Minibinder mutations against a GAF domain-containing protein

The target is a GAF domain-containing protein from Microbacteriaceae.

Target sequence: MGMTHTIRPSDPRLSRDRVLATDADMHELIELLLERANQRQVWLFVFDDAQRVVGPLMPMDDFPESPDGLVETDDLGLVSVPHVFVDRAGMVCEVLGAASIALVWERRGSEKFTAEDRAWARALAHEATEHGPRLRAQFVLHDTGLRQLTPDDYA

Starting binder: MKLEREVEFAPTSKGGLYRAIVTVNGFIVWPFTSKPDAEKIKESIRANRAKIRRAYNLFFGDEEE

Computed backbone of the complex, before any changes:
């Protein structure tokens, strides 16, 4: 499953009008869109209250290797990097009228979760619970596809 | 670039401003840092050209106005 990542330009499965009601729905659309890893970066996906993907996307690649550090910000002061991520995701949701998010951690390597994968997923899940938009799912995009991180994977 | 749109600032409920959410070719650049870096954004577009084109087609379709 997941052998054919390349899609035709007008694949009907890749539509912003799809209701992405389940984790499997998100998995399919995200994998069709992103296919395979080509560098270390994180993608923010946002969804409206009808669970359709909204807003254009752009990855971010300048986050540190560890979620444990602090960063000085003009607006939040000295806070953890995961705190900044969740705050910025909330700003995007407010601007776009979105209700929930998913995160895709893209990095080279196999489908086997690394300590870094688990640490980032745990930190983001924790921060989203504390003060963020609803975090529906987290995924790793690796050399051959997309694999979901569940709470059991990073607890 | 064919589509250049910016989401500059949105007022907060507490009288401040959110950090800029800069769009490039109709994409939301979610800021990790307090300042967008235009050169890094251009490099990201170049490195991710196929993915960004698919994302663009998802939200705006195949035609450009």
């Amino acid at each position: 499953m997941g052998m054919t990542h390349t899609i035709r330009p007008s694949d009907p499965r890749l539509s912003r009008d799809r209701v992405l009601a389940t984790d499997a729905d998100m998995h399919e659309l995200i994998e069709l869109l992103l296919e395979r890893a080509n560098q270390r970066q994180v993608w923010l996906f946002v969804f409206d209250d009808a669970q359709r993907v909204v807003g254009p996307l752009m990855p971010m690649d300048d986050f540190p290797e560890s979620p444990d550090g602090l960063v000085e910000t003009d607006d939040l002061g000295l806070v953890s990097v995961p705190h900044v991520f969740v705050d910025r995701a909330g700003m995007v949701c407010e601007v776009l009228g979105a209700a929930s998010i998913a995160l895709v951690w893209e990095r080279r390597g196999s489908e086997k979760f690394t300590a870094e994968d688990r640490a980032w997923a745990r930190a983001l899940a924790h921060e989203a619970t504390e003060h963020g938009p609803r975090l529906r799912a987290q995924f790793v995009l690796h050399d051959t596809g997309l694999r979901q991180l569940t709470p059991d994977d990073y607890a | 670039m064919k589509l250049e749109r910016e989401v500059e600032f949105a007022p907060t409920s507490k009288g401040g401003l959110y950090r800029a959410i800069v769009t490039v070719n109709g994409f939301i650049v979610w800021p990790f840092t307090s300042k967008p870096d235009a050169e890094k954004i251009k490099e990201s577009i170049r490195a991710n050209r196929a993915k960004i084109r698919r994302a663009y087609n998802l939200f705006f379709g195949d035609e450009e106005e």

All structures and binding outcomes here are computed predictions, and none comes from an assay.

1. The binder takes glutamine in place of Ile21, which rests on target Val95, and methionine in place of Phe27, which rests on target Pro56. The predicted binding call is weakened relative to the starting design, which remains the incumbent. No reliable pose emerges. Glutamine may suit a nonpolar neighbour poorly, but neither mutation is tested alone.

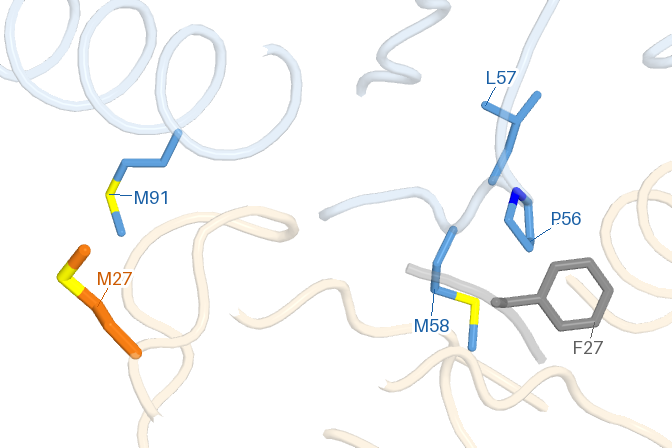
Methionine in place of Phe27 near target Pro56, Leu57 and Met58, with the old side chain gray, the new one orange and target residues blue. Throughout, dashed lines are the polar contacts of just the one model drawn; the text follows the consensus of the predictions, so the two can differ.

2. Binder Asn48, in the helix, hydrogen-bonds to target Gln41. Once aspartate replaces it, the predicted interaction is undermined, and the binder cannot be placed with confidence. Aspartate loses the amide's hydrogen-bond donor and adds a charge, either of which could be the cause.

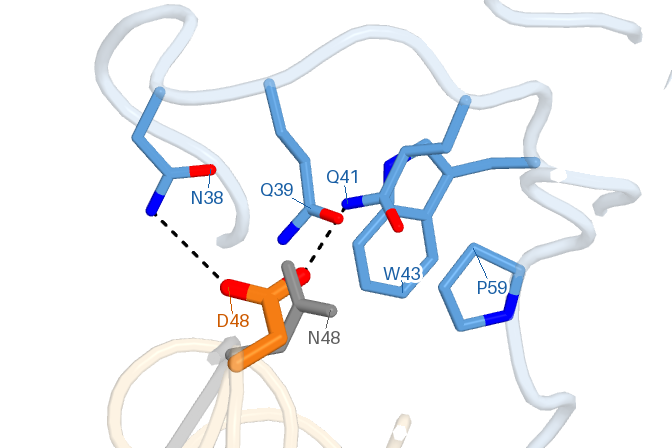
Aspartate in place of Asn48, with target Asn38, Gln39 and Gln41.

3. Binder Phe27 lies in a strand, against target Pro56. It would seem that leucine in its place leaves predicted affinity higher, and this design becomes the incumbent. Leu27 reaches both Pro56 and Met58, while binder Phe32 gains target Val84 and binder Val29 leaves Met58. A branched aliphatic group may fit here more closely than a flat ring.

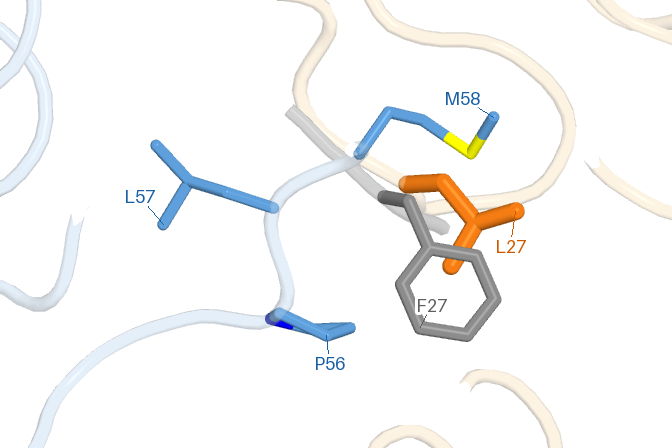
Leucine in place of Phe27, with target Pro56, Leu57 and Met58.

4. Binder Asn57, in the helix, has no lasting contact with the target. If leucine is introduced there, binding is predicted to weaken. Leucine finds no steady partner either, so the contacts do not explain the loss.

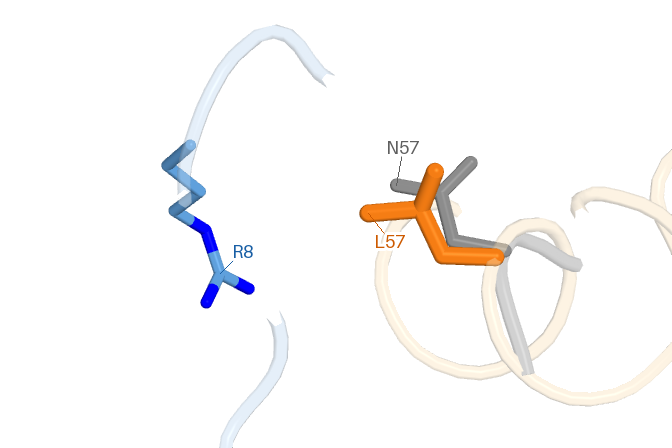
Leucine in place of Asn57, with target Arg8.

5. The binder takes glutamate in place of Ile28 and phenylalanine in place of Trp30. Ile28 pairs its backbone with target Pro56 and Met58 and touches Leu57 and Leu96; Trp30 lies against target Leu44, Met60, Ala89 and Leu103. When both mutations are applied, modelled contact with the target weakens. The binder shifts and neither new residue holds a partner. Lost nonpolar packing is a likely cause, though it cannot be assigned to one mutation.

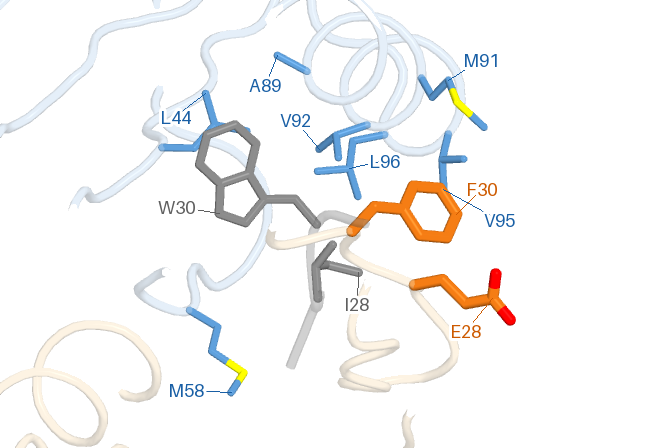
Glutamate in place of Ile28 and phenylalanine in place of Trp30, with target Leu44, Met58 and Leu96.

6. The binder takes threonine in place of Ile28, with its strand pairing, and tryptophan in place of Leu58, which touches target Leu14, Ser15, Arg16 and Leu33. Predicted binding after these mutations is greatly reduced, and no dependable pose remains. The indole may crowd its site or threonine may pack less well; this round cannot separate the two.

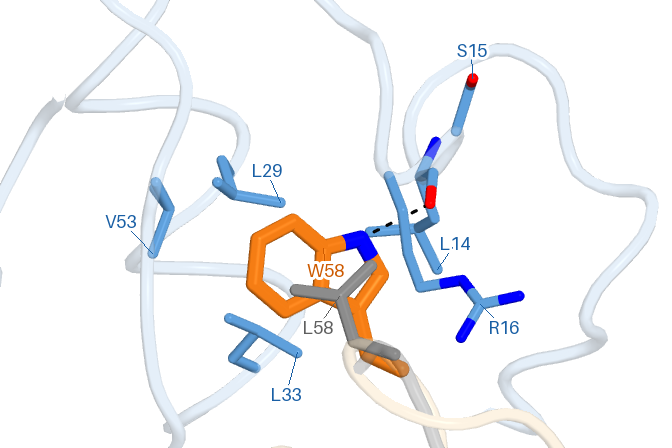
Tryptophan in place of Leu58, with target Leu14, Ser15, Arg16 and Leu33.

7. The mutation is phenylalanine in place of binder Ser44, a helix residue that only grazes target Met58 and Pro59. The predicted call is weakened relative to the incumbent. The ring packs against both, but the binder moves, parting its Leu27 from Met58 and its Ile28 backbone from target Pro56. The added bulk probably displaces more useful contacts than it makes.

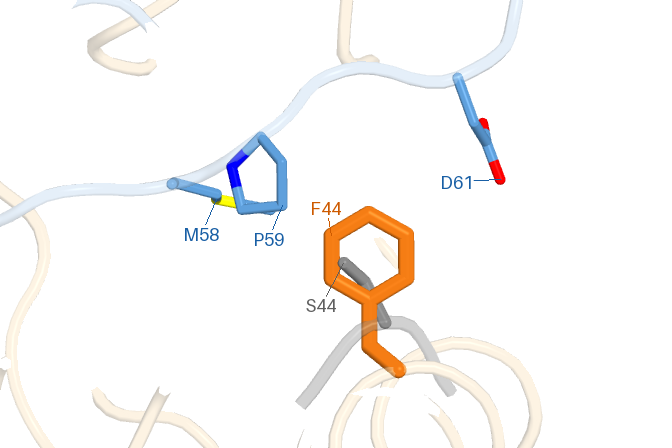
Phenylalanine in place of Ser44, with target Met58, Pro59 and Asp61.

8. Binder Ala47 hydrogen-bonds through its backbone to target Asn38. Once glycine takes its place, the computed interaction is undermined. Gly47 merely brushes Asn38 and Gln39, and the binder's strand loses some contacts. Glycine's flexibility may loosen the helix that positions this bond.

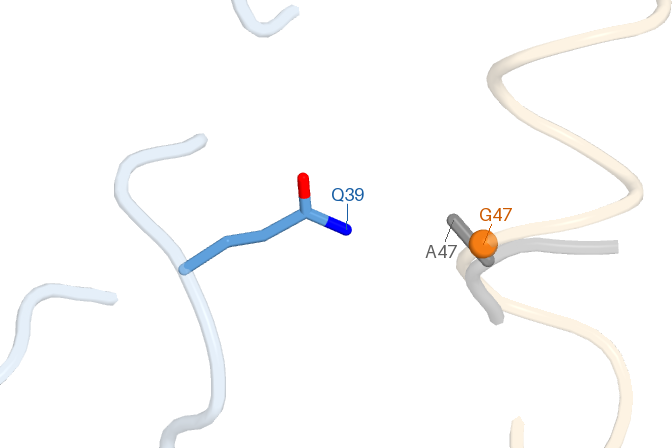
Glycine in place of Ala47, with target Gln39.

9. The binder takes serine in place of Thr12, a loop residue without a steady partner, and glutamine in place of the strand-pairing Ile28. It would seem that the pair leaves predicted affinity lower. The pose changes and neither new residue engages the target. Loss of the Ile28 contacts is a plausible but unisolated cause.

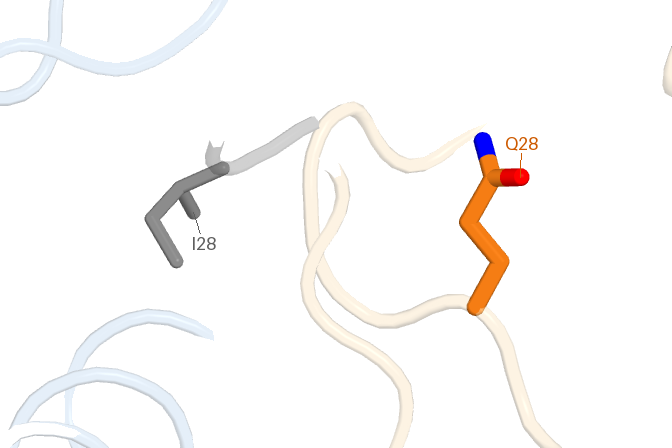
Glutamine in place of Ile28, with no target residue near enough to draw.

10. The binder takes glutamine in place of Ile52, which packs against target Met58, and arginine in place of Glu64, which skims target His5. If both are introduced, binding is expected to weaken. Gln52 loses Met58, while Arg64 reaches target Ile7. The new terminal contact may be poor compensation for nonpolar packing from the helix.

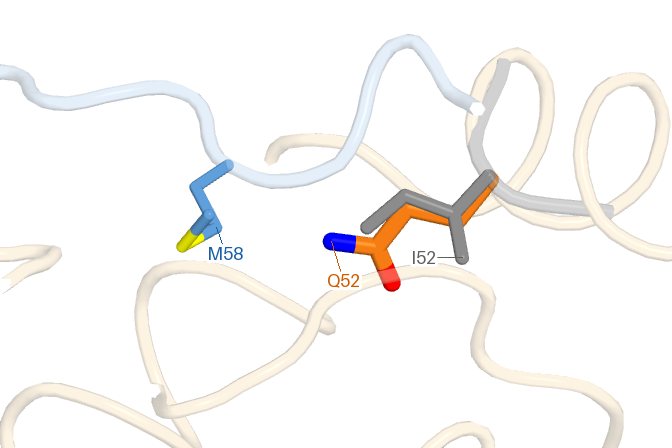
Glutamine in place of Ile52, with target Met58.

11. Binder Phe59 lies against target Arg16 and the stretch from Val53 to Pro56, and its backbone hydrogen-bonds to Arg16. When serine is put in its place, predicted binding weakens sharply, leaving no trustworthy pose. A small polar group presumably cannot cover the surface that the ring does.

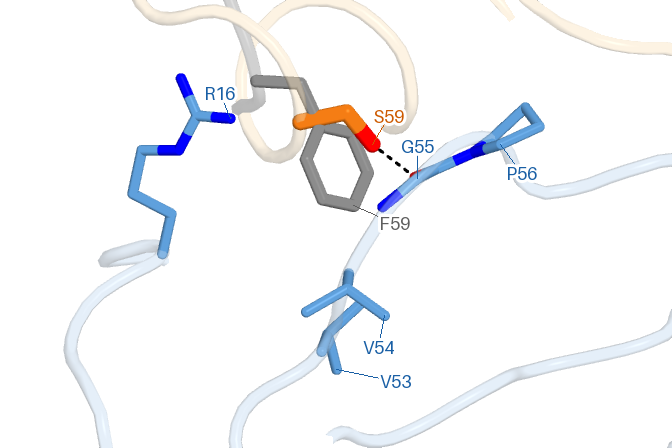
Serine in place of Phe59, with target Arg16 and Val53 through Pro56.

12. Binder Trp30 sits among target Leu44, Met60, Ala89 and Leu103. Modelled binding after alanine replaces it is greatly reduced. Ala30 scarcely reaches target Met58, and the binder slides so that its Phe32 meets Leu44. The indole appears to be an anchor that a methyl group cannot replace.

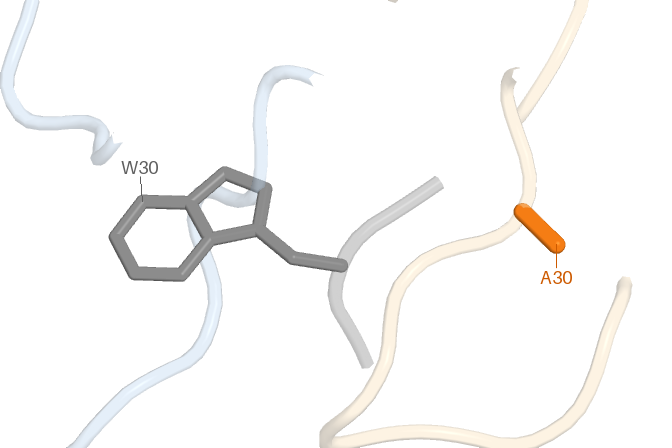
Alanine in place of Trp30, with no target residue near enough to draw.

13. The mutation is tyrosine in place of binder Ser44, which lightly touches target Met58 and Pro59. The predicted call is much weakened relative to the incumbent, and the binder's placement becomes uncertain. Together with round 7, this suggests too little room for an aromatic ring.

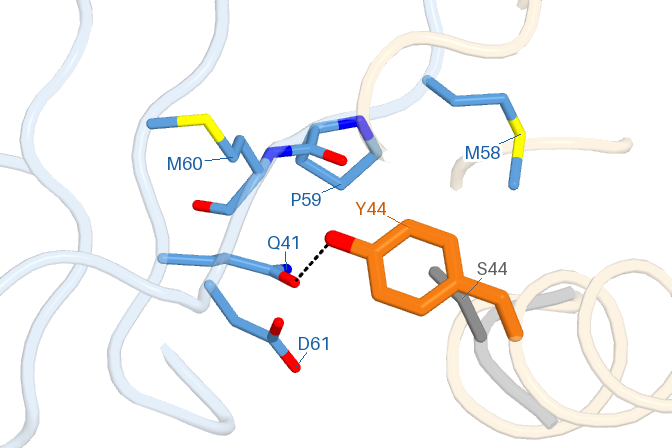
Tyrosine in place of Ser44, with target Gln41, Met58 and Pro59.

14. Binder Thr12 has no regular partner on the target. Once lysine replaces it, the predicted interaction is undermined. Lys12 is equally unengaged; binder Ile21 leaves target Met91, while binder Val29 and Pro31 gain contacts. These exchanges offer no clear explanation.

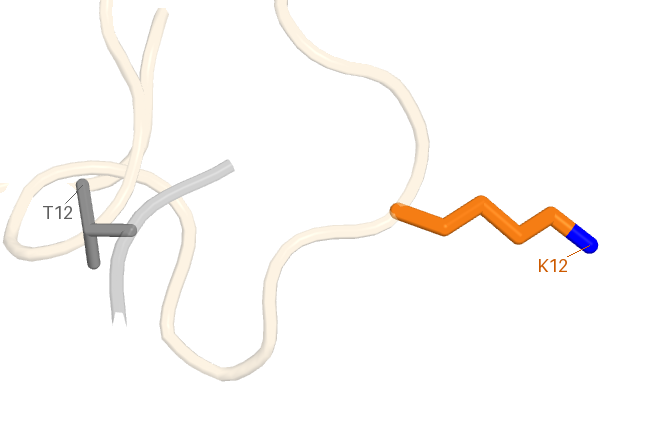
Lysine in place of Thr12, with no target residue near enough to draw.

15. The binder takes leucine in place of Ser34 and glutamine in place of Glu65, both loop residues with no steady contact. It would seem that the pair leaves predicted affinity far higher, making this design the incumbent. Gln65 stays free, but Leu34 nestles among target Met60, Asp62, Pro64 and Val81, with a backbone hydrogen bond to Asp62. The pose shifts: binder Lys14 engages target Asp74, Asp75 and Met91, and binder Leu27 leaves Pro56. Leucine probably fills a largely nonpolar patch that serine leaves open.

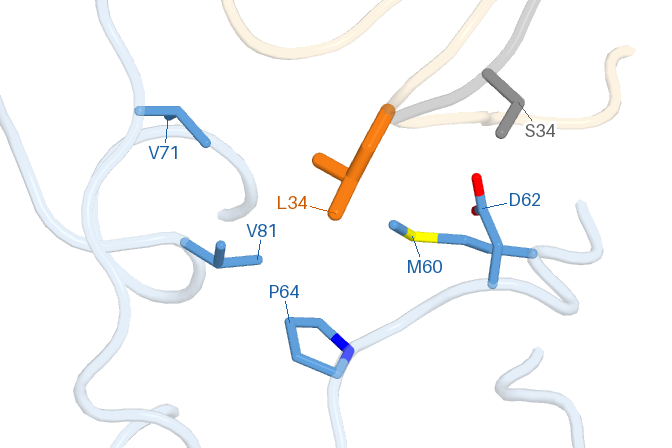
Leucine in place of Ser34, with target Met60, Asp62, Pro64 and Val81.

16. The mutation is serine in place of binder Leu34, which touches target Met60, Asp62, Pro64 and Val81; Gln65 stays. If serine is reintroduced, binding is predicted to weaken greatly. Ser34 holds no partner, the pose moves, and binder Lys14 releases target Asp74 and Asp75. This isolates leucine as essential to the gain in round 15.

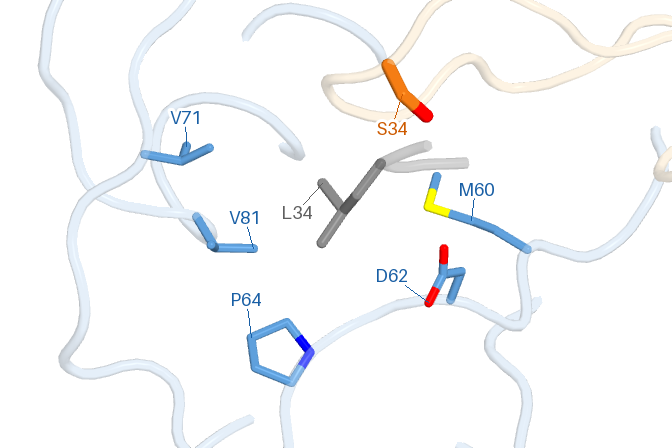
Serine in place of Leu34, with target Met60, Asp62, Pro64 and Val81.

17. The binder's own Asp62, near its C terminus, rests on target Pro9. When glutamate is put in its place, predicted binding persists about unchanged, and the incumbent stays. Glu62 just brushes target Arg8. The charge is conserved, and the lost contact seems to matter little.

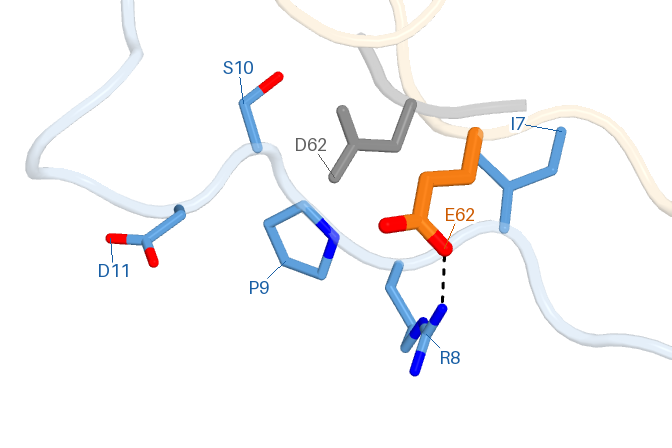
Glutamate in place of binder Asp62, with target Arg8 and Pro9.

18. In the incumbent, binder Ile28 touches only target Pro56. Computed binding after glutamate replaces it is improved, and the mutation is carried forward. Glu28 pairs backbone to backbone with target Leu57, although binder Leu58 and Phe59 each lose some packing. No salt bridge appears, so strand pairing is the likelier benefit. Round 5 differs in both its starting pose and its accompanying Trp30 mutation, which may explain the contrast.

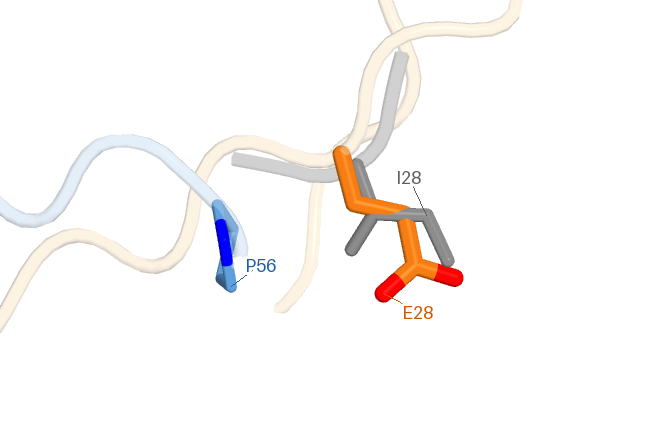
Glutamate in place of Ile28, with target Pro56.

19. The binder takes proline in place of Gly16, whose backbone pairs with target Glu72, and isoleucine in place of Leu17, which packs against target Met60, Val84, Phe85 and Arg88. The predicted call is much weakened relative to the incumbent. Both residues move toward target Met91, and binder Lys14 and Gly15 lose their backbone bonds to Arg88. Proline lacks an amide hydrogen and isoleucine branches near the backbone, so either could distort the loop.

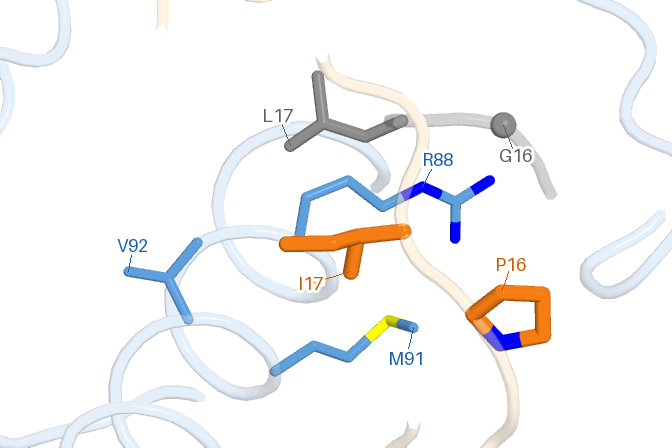
Proline in place of Gly16 and isoleucine in place of Leu17, with target Arg88, Met91 and Val92.

The best design is that of round 18, carrying Leu27, Glu28, Leu34 and Gln65. It has a confidently modelled interface and is predicted to bind far better than the start.

Final binder: MKLEREVEFAPTSKGGLYRAIVTVNGLEVWPFTLKPDAEKIKESIRANRAKIRRAYNLFFGDEEQ

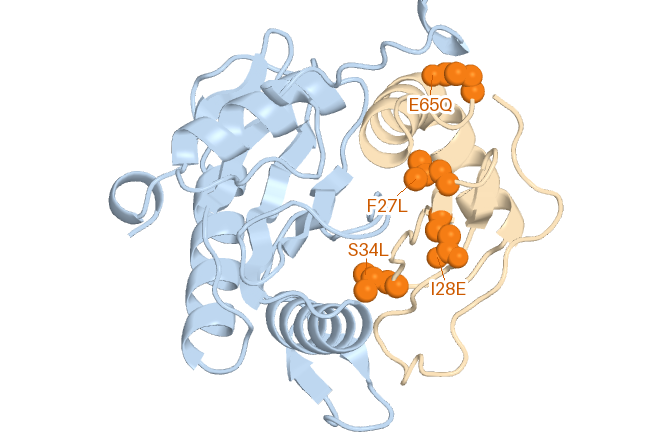
The final complex, with the target pale blue, the binder pale orange and side chains that differ from the start as orange spheres.

The predictions favor large nonpolar side chains presented along a paired backbone. Binder positions 28, 30 and 32 hydrogen-bond to the target backbone at Leu57 and Pro59, while Trp30 and Phe32 cover target Met58 and Val92. Leucine at 34, against target Met60, Pro64 and Val81, is the best-supported gain. Binder residues 14 to 17 hold target Glu72, Asp74 and Arg88, with glycine at 16 and leucine at 17 favored as a pair.

Along the binder's helix, the models favor alanine at 47, a neutral amide at 48 and an aromatic ring at 59. Nonpolar Ile52 and Leu58 also pack on the target, and Lys51 and Arg54 form salt bridges with target Glu106 and Glu35, though none of these four is mutated alone. The predictions disfavor aromatic bulk at 44, small residues at 30, 34 or 59, glycine at 47 and aspartate at 48.